# Designing a minibinder for a Fusobacterium DUF4325 domain

The target is a DUF4325 domain-containing protein from Fusobacterium, possibly just one domain of it.

Target sequence: MKIKVFEIIGGQFAVSAEKGKTLYDSIVKNISLGEIPIILDFEGIEMTISTFFNLAYGELFKDYTEEEVEKLVKFENAKEISLSQIKQVKINALKLYRRGVD

Starting binder sequence: SIEDGMTPEELADEIMKMDDAAFYALVAKLYRKLPGNEEVARYVKAFLDADEEAKKNRDYGTAHDFKLYFKEFLKKISKKSEIEDEIIKILRAR

In silico complex, binder last:
Amino acid sequence: MKIKVFEIIGGQFAVSAEKGKTLYDSIVKNISLGEIPIILDFEGIEMTISTFFNLAYGELFKDYTEEEVEKLVKFENAKEISLSQIKQVKINALKLYRRGVD
Amino acid sequence: SIEDGMTPEELADEIMKMDDAAFYALVAKLYRKLPGNEEVARYVKAFLDADEEAKKNRDYGTAHDFKLYFKEFLKKISKKSEIEDEIIKILRAR
Repeated sequence: MKIKVFEIIGGQFAVSAEKGKTLYDSIVKNISLGEIPIILDFEGIEMTISTFFNLAYGELFKDYTEEEVEKLVKFENAKEISLSQIKQVKINALKLYRRGVD
Repeated sequence: SIEDGMTPEELADEIMKMDDAAFYALVAKLYRKLPGNEEVARYVKAFLDADEEAKKNRDYGTAHDFKLYFKEFLKKISKKSEIEDEIIKILRAR
């Protein structure tokens, strides 16, 4: 399932926790429907903040392992800055939610 | 010191070297100085909103990322010299 992030958040700026929650809800909905892998297309997104990814992506690690999330969610057309934020958010989420699971 | 006729690359390097408070002050002043520039207004407002949001969520590591985004913005804008000239004025007045 390909999700256009621009359409989900209604613009080019992924700079709020609330927009992050909106994207998260769309991801979980598609998982529940078996519409996987979910491809997040960042075409048209000009700015992201780590807060956005904490909600949109980091929260997934509460319910899924690192390996599962990597199979469920893919990124396309994300800027290097956004990819760096995603990596850090994943590291922090694993420490927070998955400590001692391995 | 900031000098007249900085290249786009020299200007970008100076922005990356700024302390965070100086960078935020520059962005806020740029927004006030160029209110009729749609590209500046759209980007700078989004940046200020993002900074406020990050602070609310205790996301304190965002200034470096914003400087990188600002650098990318300068590379993309069609009226680069107007914005660059205003940035140089702001930096010189410090």

Every structure and outcome here reflects how a computer model sees the interface, and none comes from an experiment.

## Polar contacts and their neighbors

Binder Asp65, in helix 4, rests against target Ile81 and hydrogen-bonds to target Gln85. What does p.Asp65Pro do to the starting design?

Prediction: The effect is negative. Proline only grazes those target residues, while some binder contacts shift around target Glu46 and Met47. Losing the hydrogen bond probably matters, and proline may also strain the helix.

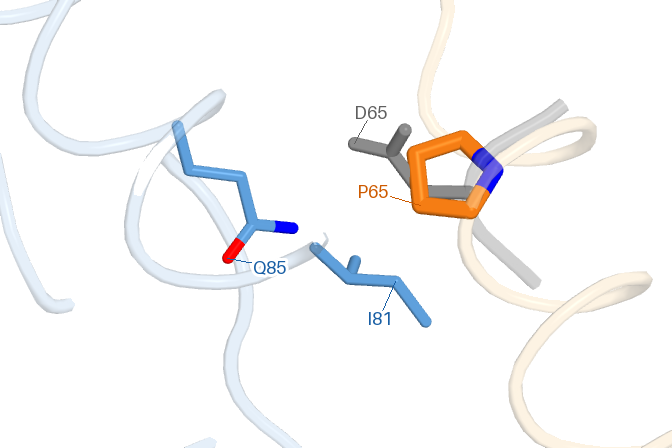
Close-up of p.Asp65Pro with target Ile81 and Gln85, showing the old side chain in gray, the new one in orange and target residues in blue. These views use one predicted model apiece and draw its polar contacts as dashes; some don't hold up in repeat predictions, and the text doesn't count them.

Binder Asp59, in a loop, lies against target Ser50 and hydrogen-bonds to the backbone and side chain of target Thr51. What if p.Asp59His is combined with p.Asp65Tyr, at the position facing target Ile81 and Gln85?

Prediction: This variant has a negative effect, and the model cannot place it reliably. Both carboxylates give way to bulkier rings, so either mutation could be responsible.

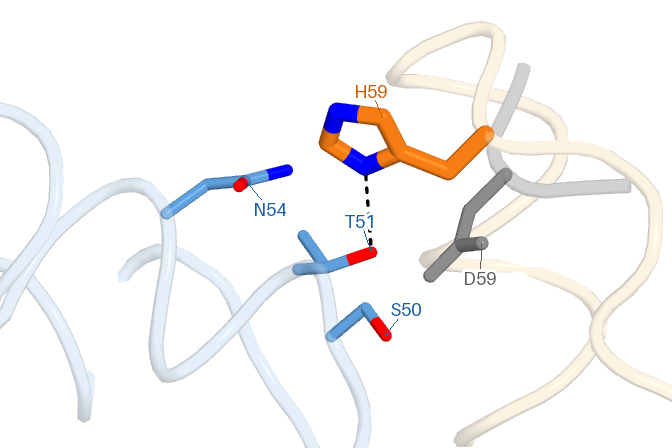
Close-up of p.Asp59His with target Ser50, Thr51 and Asn54.

In binder helix 3, Phe47 brushes target Met47, and Ala54 brushes target Ile49 and Thr51. How does p.Phe47His with p.Ala54Asn fare?

Prediction: The effect is again negative, and the binder's position becomes uncertain. Adding polar groups beside greasy target side chains may be unfavorable, though the mutations are not separated here.

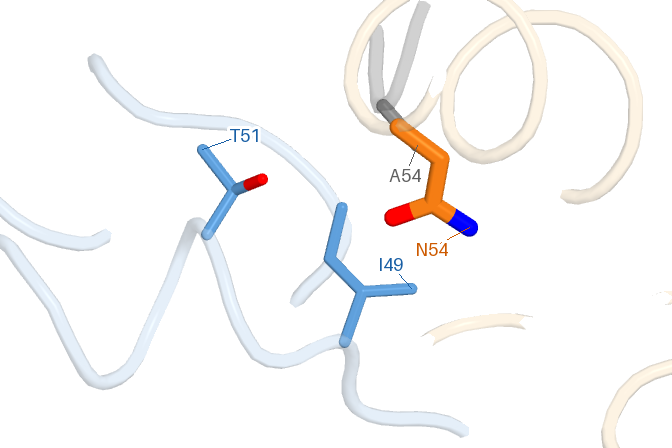
Close-up of p.Ala54Asn with target Ile49 and Thr51.

Binder Ala46, in helix 3, touches target Phe13. Binder Tyr69, in helix 4, lies against target Glu46, Met47 and Ile81 and hydrogen-bonds to target Thr48 and Ser82. What follows from p.Ala46Glu plus p.Tyr69His?

Prediction: A strongly negative effect follows, with no dependable binding arrangement. Glutamate would bring charge to a nonpolar spot, and histidine lacks the reach of tyrosine's hydroxyl. Either could explain the result.

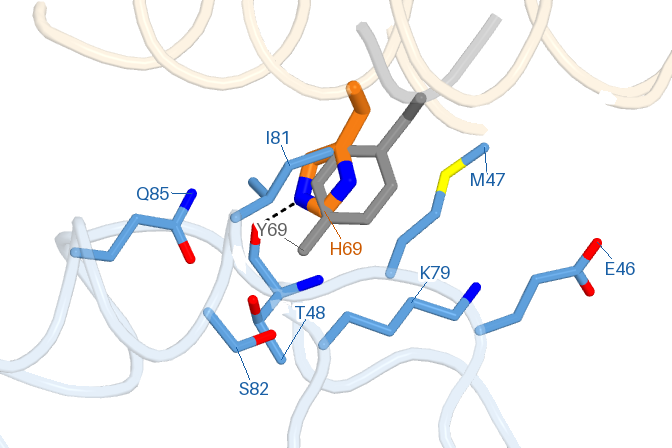
Close-up of p.Tyr69His with target residues including Met47, Thr48, Ile81 and Ser82.

Binder Glu53, in helix 3, lies along target Ser16 and Ile49 and hydrogen-bonds to the backbone of target Ala17. What happens when p.Glu53Thr joins p.Asp65Gly, which replaces the partner of target Gln85?

Prediction: The effect is strongly negative, and no trustworthy pose emerges. Threonine may be too short to reach the target backbone, while glycine has no side chain and tends to loosen helices. Their shares of the loss are unknown.

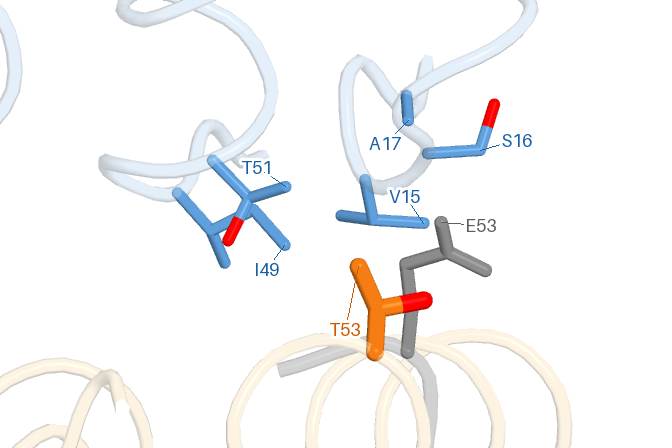
Close-up of p.Glu53Thr with target Val15, Ser16, Ala17, Ile49 and Thr51.

## Around target Met47 and Ile49

Binder Tyr43, in helix 3, leans on target Met47. What does p.Tyr43Leu change?

Prediction: The effect is about neutral, so the starting design remains the current lead. Leucine hardly reaches target Met47, but binder Ala46 now does, which may compensate. Binder Phe66 loses touch with target Ile49, and binder Tyr69 loses its bond to target Ser82.

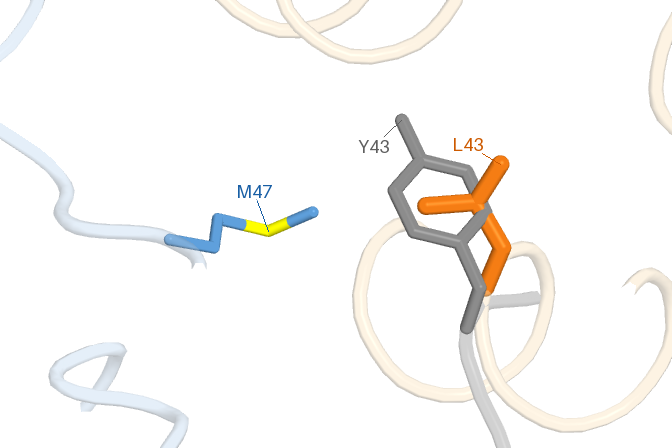
Close-up of p.Tyr43Leu with target Met47.

Binder Phe66, in helix 4, sits against target Ile49. How does the interface respond to p.Phe66Leu?

Prediction: The effect is positive, and this variant becomes the current lead. Leucine meets target Met47 instead, as do binder Ala46 and Phe47. Binder Tyr43 trades its Met47 contact for a hydrogen bond to target Glu46. A smaller nonpolar side chain may let the helices settle better around the methionine, although similar shifts accompany p.Asp65Pro and cannot be the whole explanation.

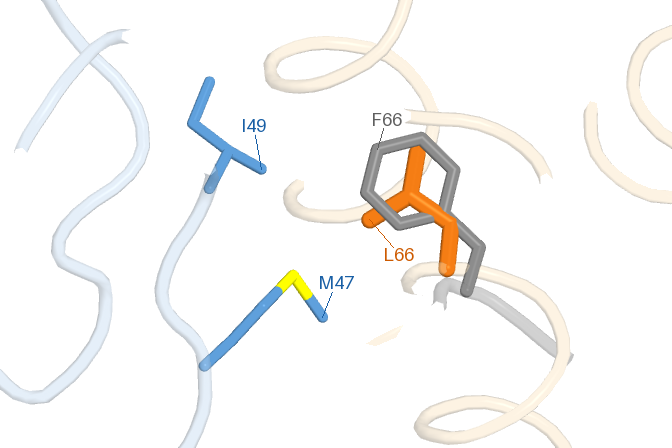
Close-up of p.Phe66Leu with target Met47 and Ile49.

Binder Leu34, in a loop, has no lasting contact with the target, while binder Thr62, in helix 4, touches target Ile49. What comes of p.Leu34Phe with p.Thr62Val?

Prediction: The pair has a positive effect, and both mutations enter the current lead. Binder Phe34 stays off the interface, and Val62 keeps the Ile49 contact. Binder Asp59 gains a hydrogen bond to target Ser50 and nestles against target Thr51. Swapping a hydroxyl for a methyl plausibly suits the neighboring isoleucine, but neither mutation is tested alone.

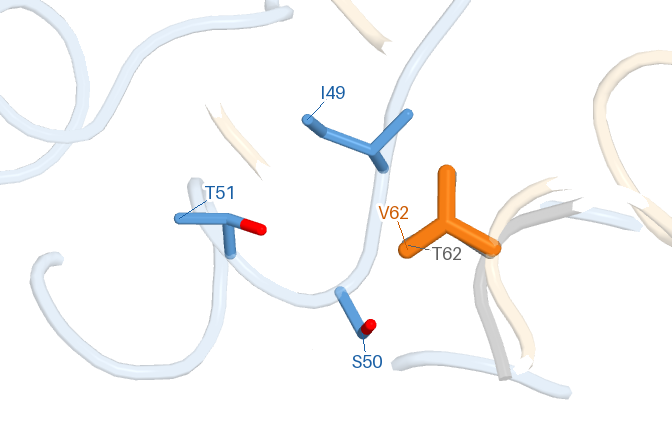
Close-up of p.Thr62Val with target Ile49, Ser50 and Thr51.

## The contact faces of binder helices 3 and 4

Binder Arg42, in helix 3, lies against target Phe13, and binder Tyr69 still bonds to target Thr48 and Ser82 beside Met47 and Ile81. How does the current lead take p.Arg42Asn and p.Tyr69Arg?

Prediction: The effect is strongly negative, leaving the pose unresolved. Asparagine offers less surface to the phenylalanine, and a flexible, charged arginine may be a poor substitute for the tyrosine ring. Either or both may be at fault.

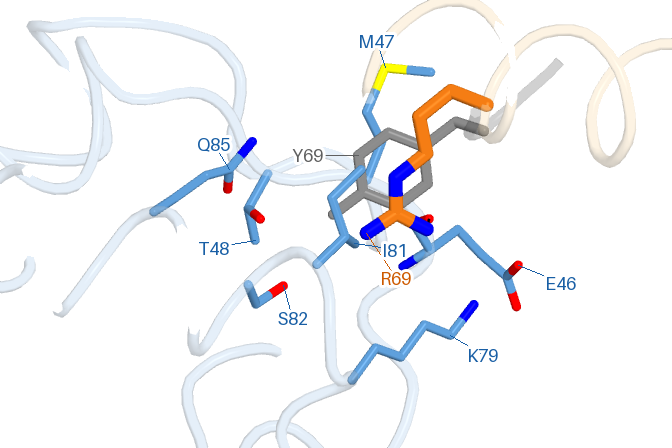
Close-up of p.Tyr69Arg with target residues including Met47, Thr48, Ile81 and Ser82.

Binder Ala50, in helix 3, touches target Val15 and Ile49. What is the effect of p.Ala50Leu?

Prediction: It is strongly negative, and the model finds no convincing fit. Leucine matches these neighbors in chemistry, so size is the likely problem. The space seems to hold a methyl group and little more.

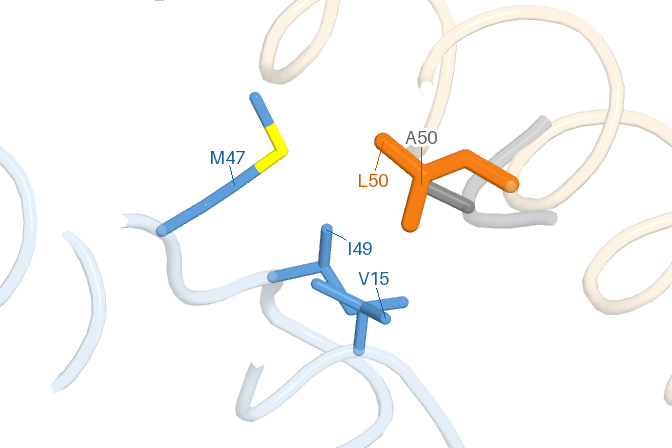
Close-up of p.Ala50Leu with target Val15, Met47 and Ile49.

Binder Asp65 still touches target Ile81 and bonds to target Gln85. What does p.Asp65Val do?

Prediction: Its effect is negative. Valine only skims target Thr48, Ile81 and Gln85, and binder Asp59 loses its hydrogen bonds to target Ser50 and Thr51. Like proline, valine has no side-chain hydrogen-bond acceptor, which suggests that the link to Gln85 helps seat the binder.

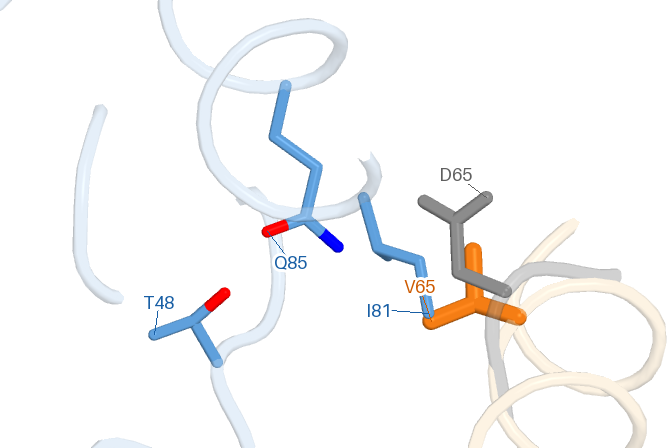
Close-up of p.Asp65Val with target Thr48, Ile81 and Gln85.

Binder Phe47 now rests on target Met47, whereas binder Arg58, in a loop, makes no consistent target contact. What results from p.Phe47Leu with p.Arg58Lys?

Prediction: The effect is positive, making this variant the current lead. Binder Leu47 holds the Met47 contact, and Lys58 stays clear of the target. Binder Tyr43 returns from target Glu46 to Met47, while binder Leu66 lets go of the methionine. Leucine may fit this nonpolar patch more comfortably, but the lysine could also contribute.

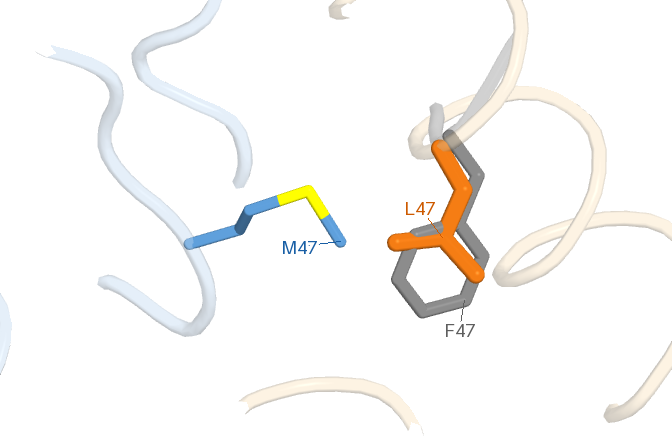
Close-up of p.Phe47Leu with target Met47.

Binder Asp65 and Tyr69 both touch target Ile81, with Asp65 bonding to target Gln85 and Tyr69 to target Thr48 and Ser82. What about p.Asp65Tyr together with p.Tyr69Arg?

Prediction: A strongly negative effect results, and the model cannot settle on a placement. Changing these neighbors probably disrupts the hydrogen bonding along helix 4. Tyr69 is only ever replaced alongside another residue, so its own importance remains an inference.

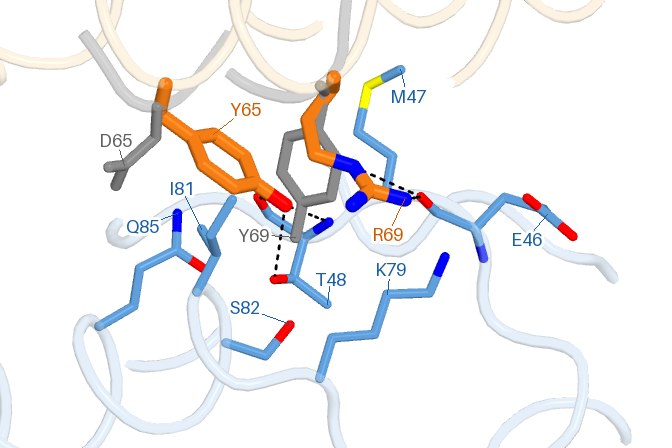
Close-up of p.Asp65Tyr and p.Tyr69Arg with target residues including Thr48, Ile81, Ser82 and Gln85.

## The loop at binder position 59 and the surrounding helices

In the current lead, binder Asp59 hydrogen-bonds to target Ser50 and Thr51, including the Thr51 backbone. How does p.Asp59Pro fare?

Prediction: The effect is strongly negative. Proline makes no stable contact with the target, though binder Tyr69 adds a close contact with target Thr48. Target Ser50 and Thr51 lie at the start of a helix, where exposed backbone NH groups welcome a carboxylate. Proline cannot fill that role and may also reshape the loop.

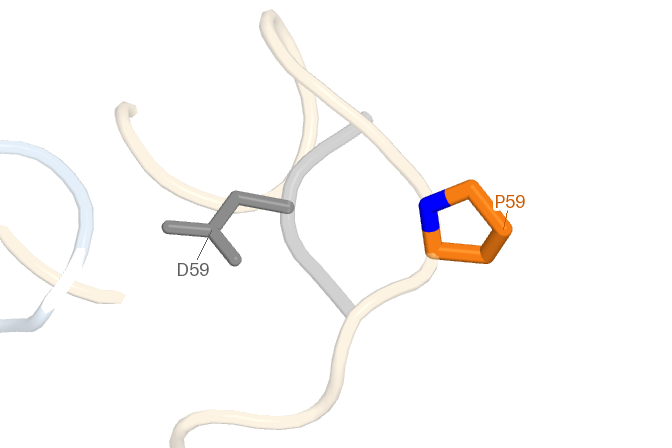
Close-up of p.Asp59Pro, with the earlier binder overlaid on the new pose and no target residue near enough to draw.

Binder Ala25, in helix 2, has no regular contact with the target. What does p.Ala25Ser bring?

Prediction: The effect is essentially neutral, and the mutation is not kept. Serine also stays away from the target, so a small change here probably matters little. Binder Tyr69 again moves against target Thr48.

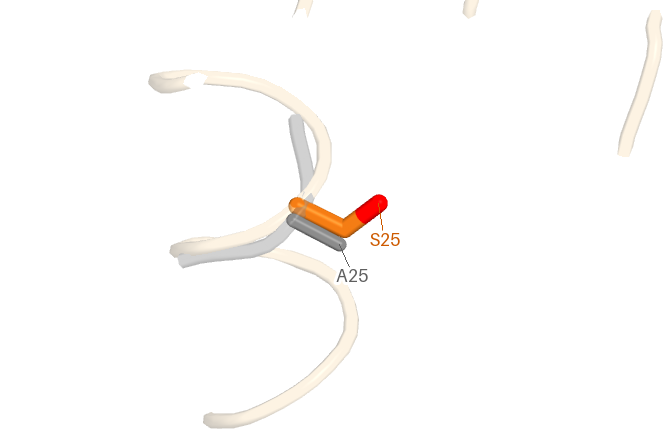
Close-up of p.Ala25Ser, with no target residue in drawing range.

Back in the loop, binder Asp59 engages target Ser50 and Thr51. What happens with p.Asp59Ser?

Prediction: Here the effect is negative, though milder than with proline. Serine still hydrogen-bonds to the side chain of target Thr51, but the bonds to its backbone and to target Ser50 disappear. Binder Leu66 regains target Met47. A hydroxyl seems to do only part of the carboxylate's job.

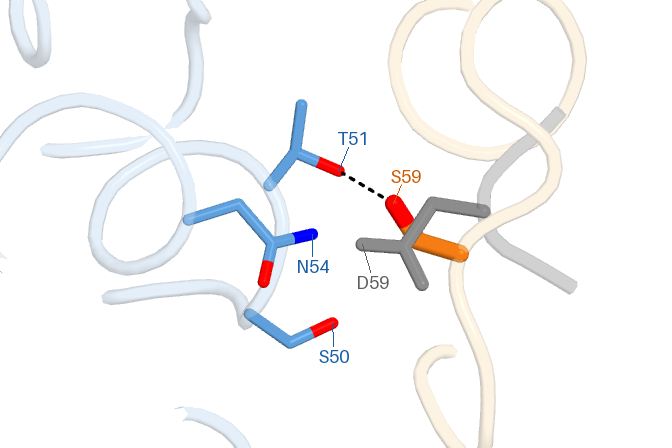
Close-up of p.Asp59Ser with target Ser50, Thr51 and Asn54.

Binder Leu47, in helix 3, sits against target Met47. How does p.Leu47His compare?

Prediction: The effect is negative. Histidine makes only glancing contact with the methionine, and binder Asp59 no longer fits snugly against target Thr51. Together with the earlier histidine variant, this suggests that the position prefers a nonpolar side chain.

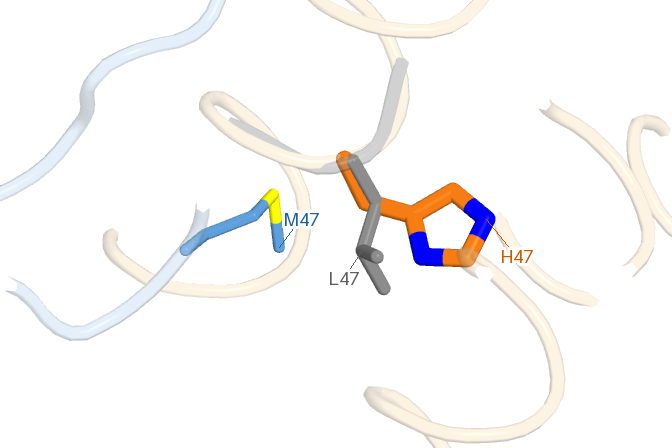
Close-up of p.Leu47His with target Met47.

Binder Glu52, in helix 3, does not consistently touch the target. What does the charge reversal p.Glu52Lys do?

Prediction: It has little effect either way, and the current lead stands. Lysine finds no steady partner on the target, and binder Glu53 slips off target Ile49. Charge at this position appears unimportant.

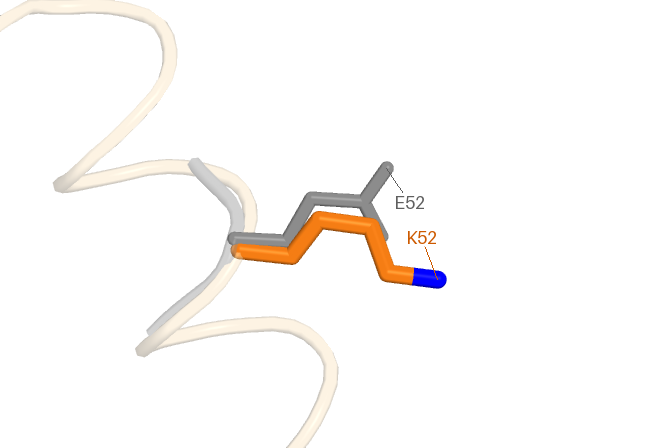
Close-up of p.Glu52Lys, with no target residue close enough to show.

Binder Asp51, in the same helix, also lacks a lasting target contact. What does p.Asp51Glu do?

Prediction: The effect is neutral, so the mutation is left out. Glutamate remains off the interface, and binder Glu53 again loses target Ile49. That contact seems less important than the bond from Glu53 to the target backbone, which persists.

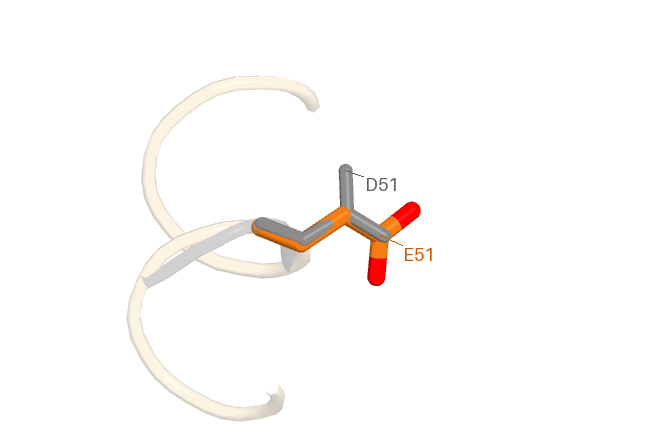
Close-up of p.Asp51Glu, with no target residue nearby to draw.

## What the target wants from a binder

The best design carries p.Leu34Phe, p.Phe47Leu, p.Arg58Lys, p.Thr62Val and p.Phe66Leu. Its predicted improvement over the start is large, and its interface is modelled with confidence.

Final binder sequence: SIEDGMTPEELADEIMKMDDAAFYALVAKLYRKFPGNEEVARYVKALLDADEEAKKNKDYGVAHDLKLYFKEFLKKISKKSEIEDEIIKILRAR

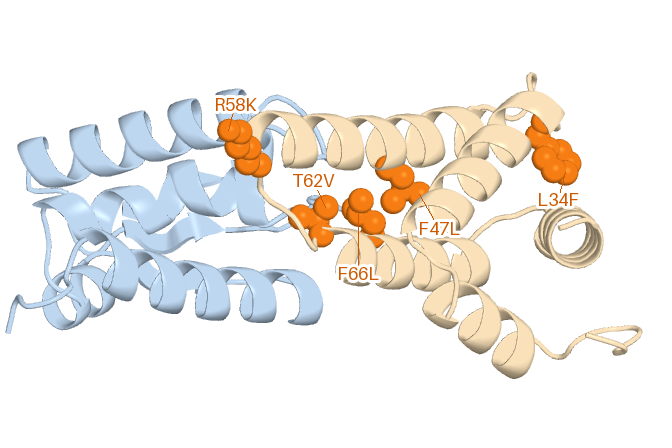
The whole final complex, with the target in pale blue, the binder in pale orange and the side chains that differ from the start as orange spheres.

The predictions favor a close-fitting nonpolar face on binder helix 3. Binder Arg42, Tyr43 and Ala46 cover target Phe13, and binder Tyr43, Ala46 and Leu47 surround target Met47. Position 47 suits a hydrophobic side chain, position 43 tolerates leucine, and position 50 appears to need a small residue against target Val15 and Ile49. Leucine is preferred over phenylalanine at binder position 66, and valine at 62 belongs to a favorable pair, although neither is among the final model's main contacts.

Around that face, the predictions favor aspartate at binder position 59 for target Ser50 and Thr51, and at 65 for target Gln85. On less direct evidence, they also favor binder Tyr69 for target Thr48 and Ser82, and binder Glu53 for the backbone of target Ala17. Binder Asn57 against target Thr51, Leu68 against target Ile81 and a salt bridge from Glu72 to target Lys79 complete the interface. These are untested, as is binder Lys76, whose charge may repel that same target lysine.

The predictions argue against bulk at binder position 50, histidine at 47 and giving up either interface aspartate, and they urge caution in replacing Tyr69 or Glu53. The mutations tried at binder positions 25, 51 and 52 make little predicted difference.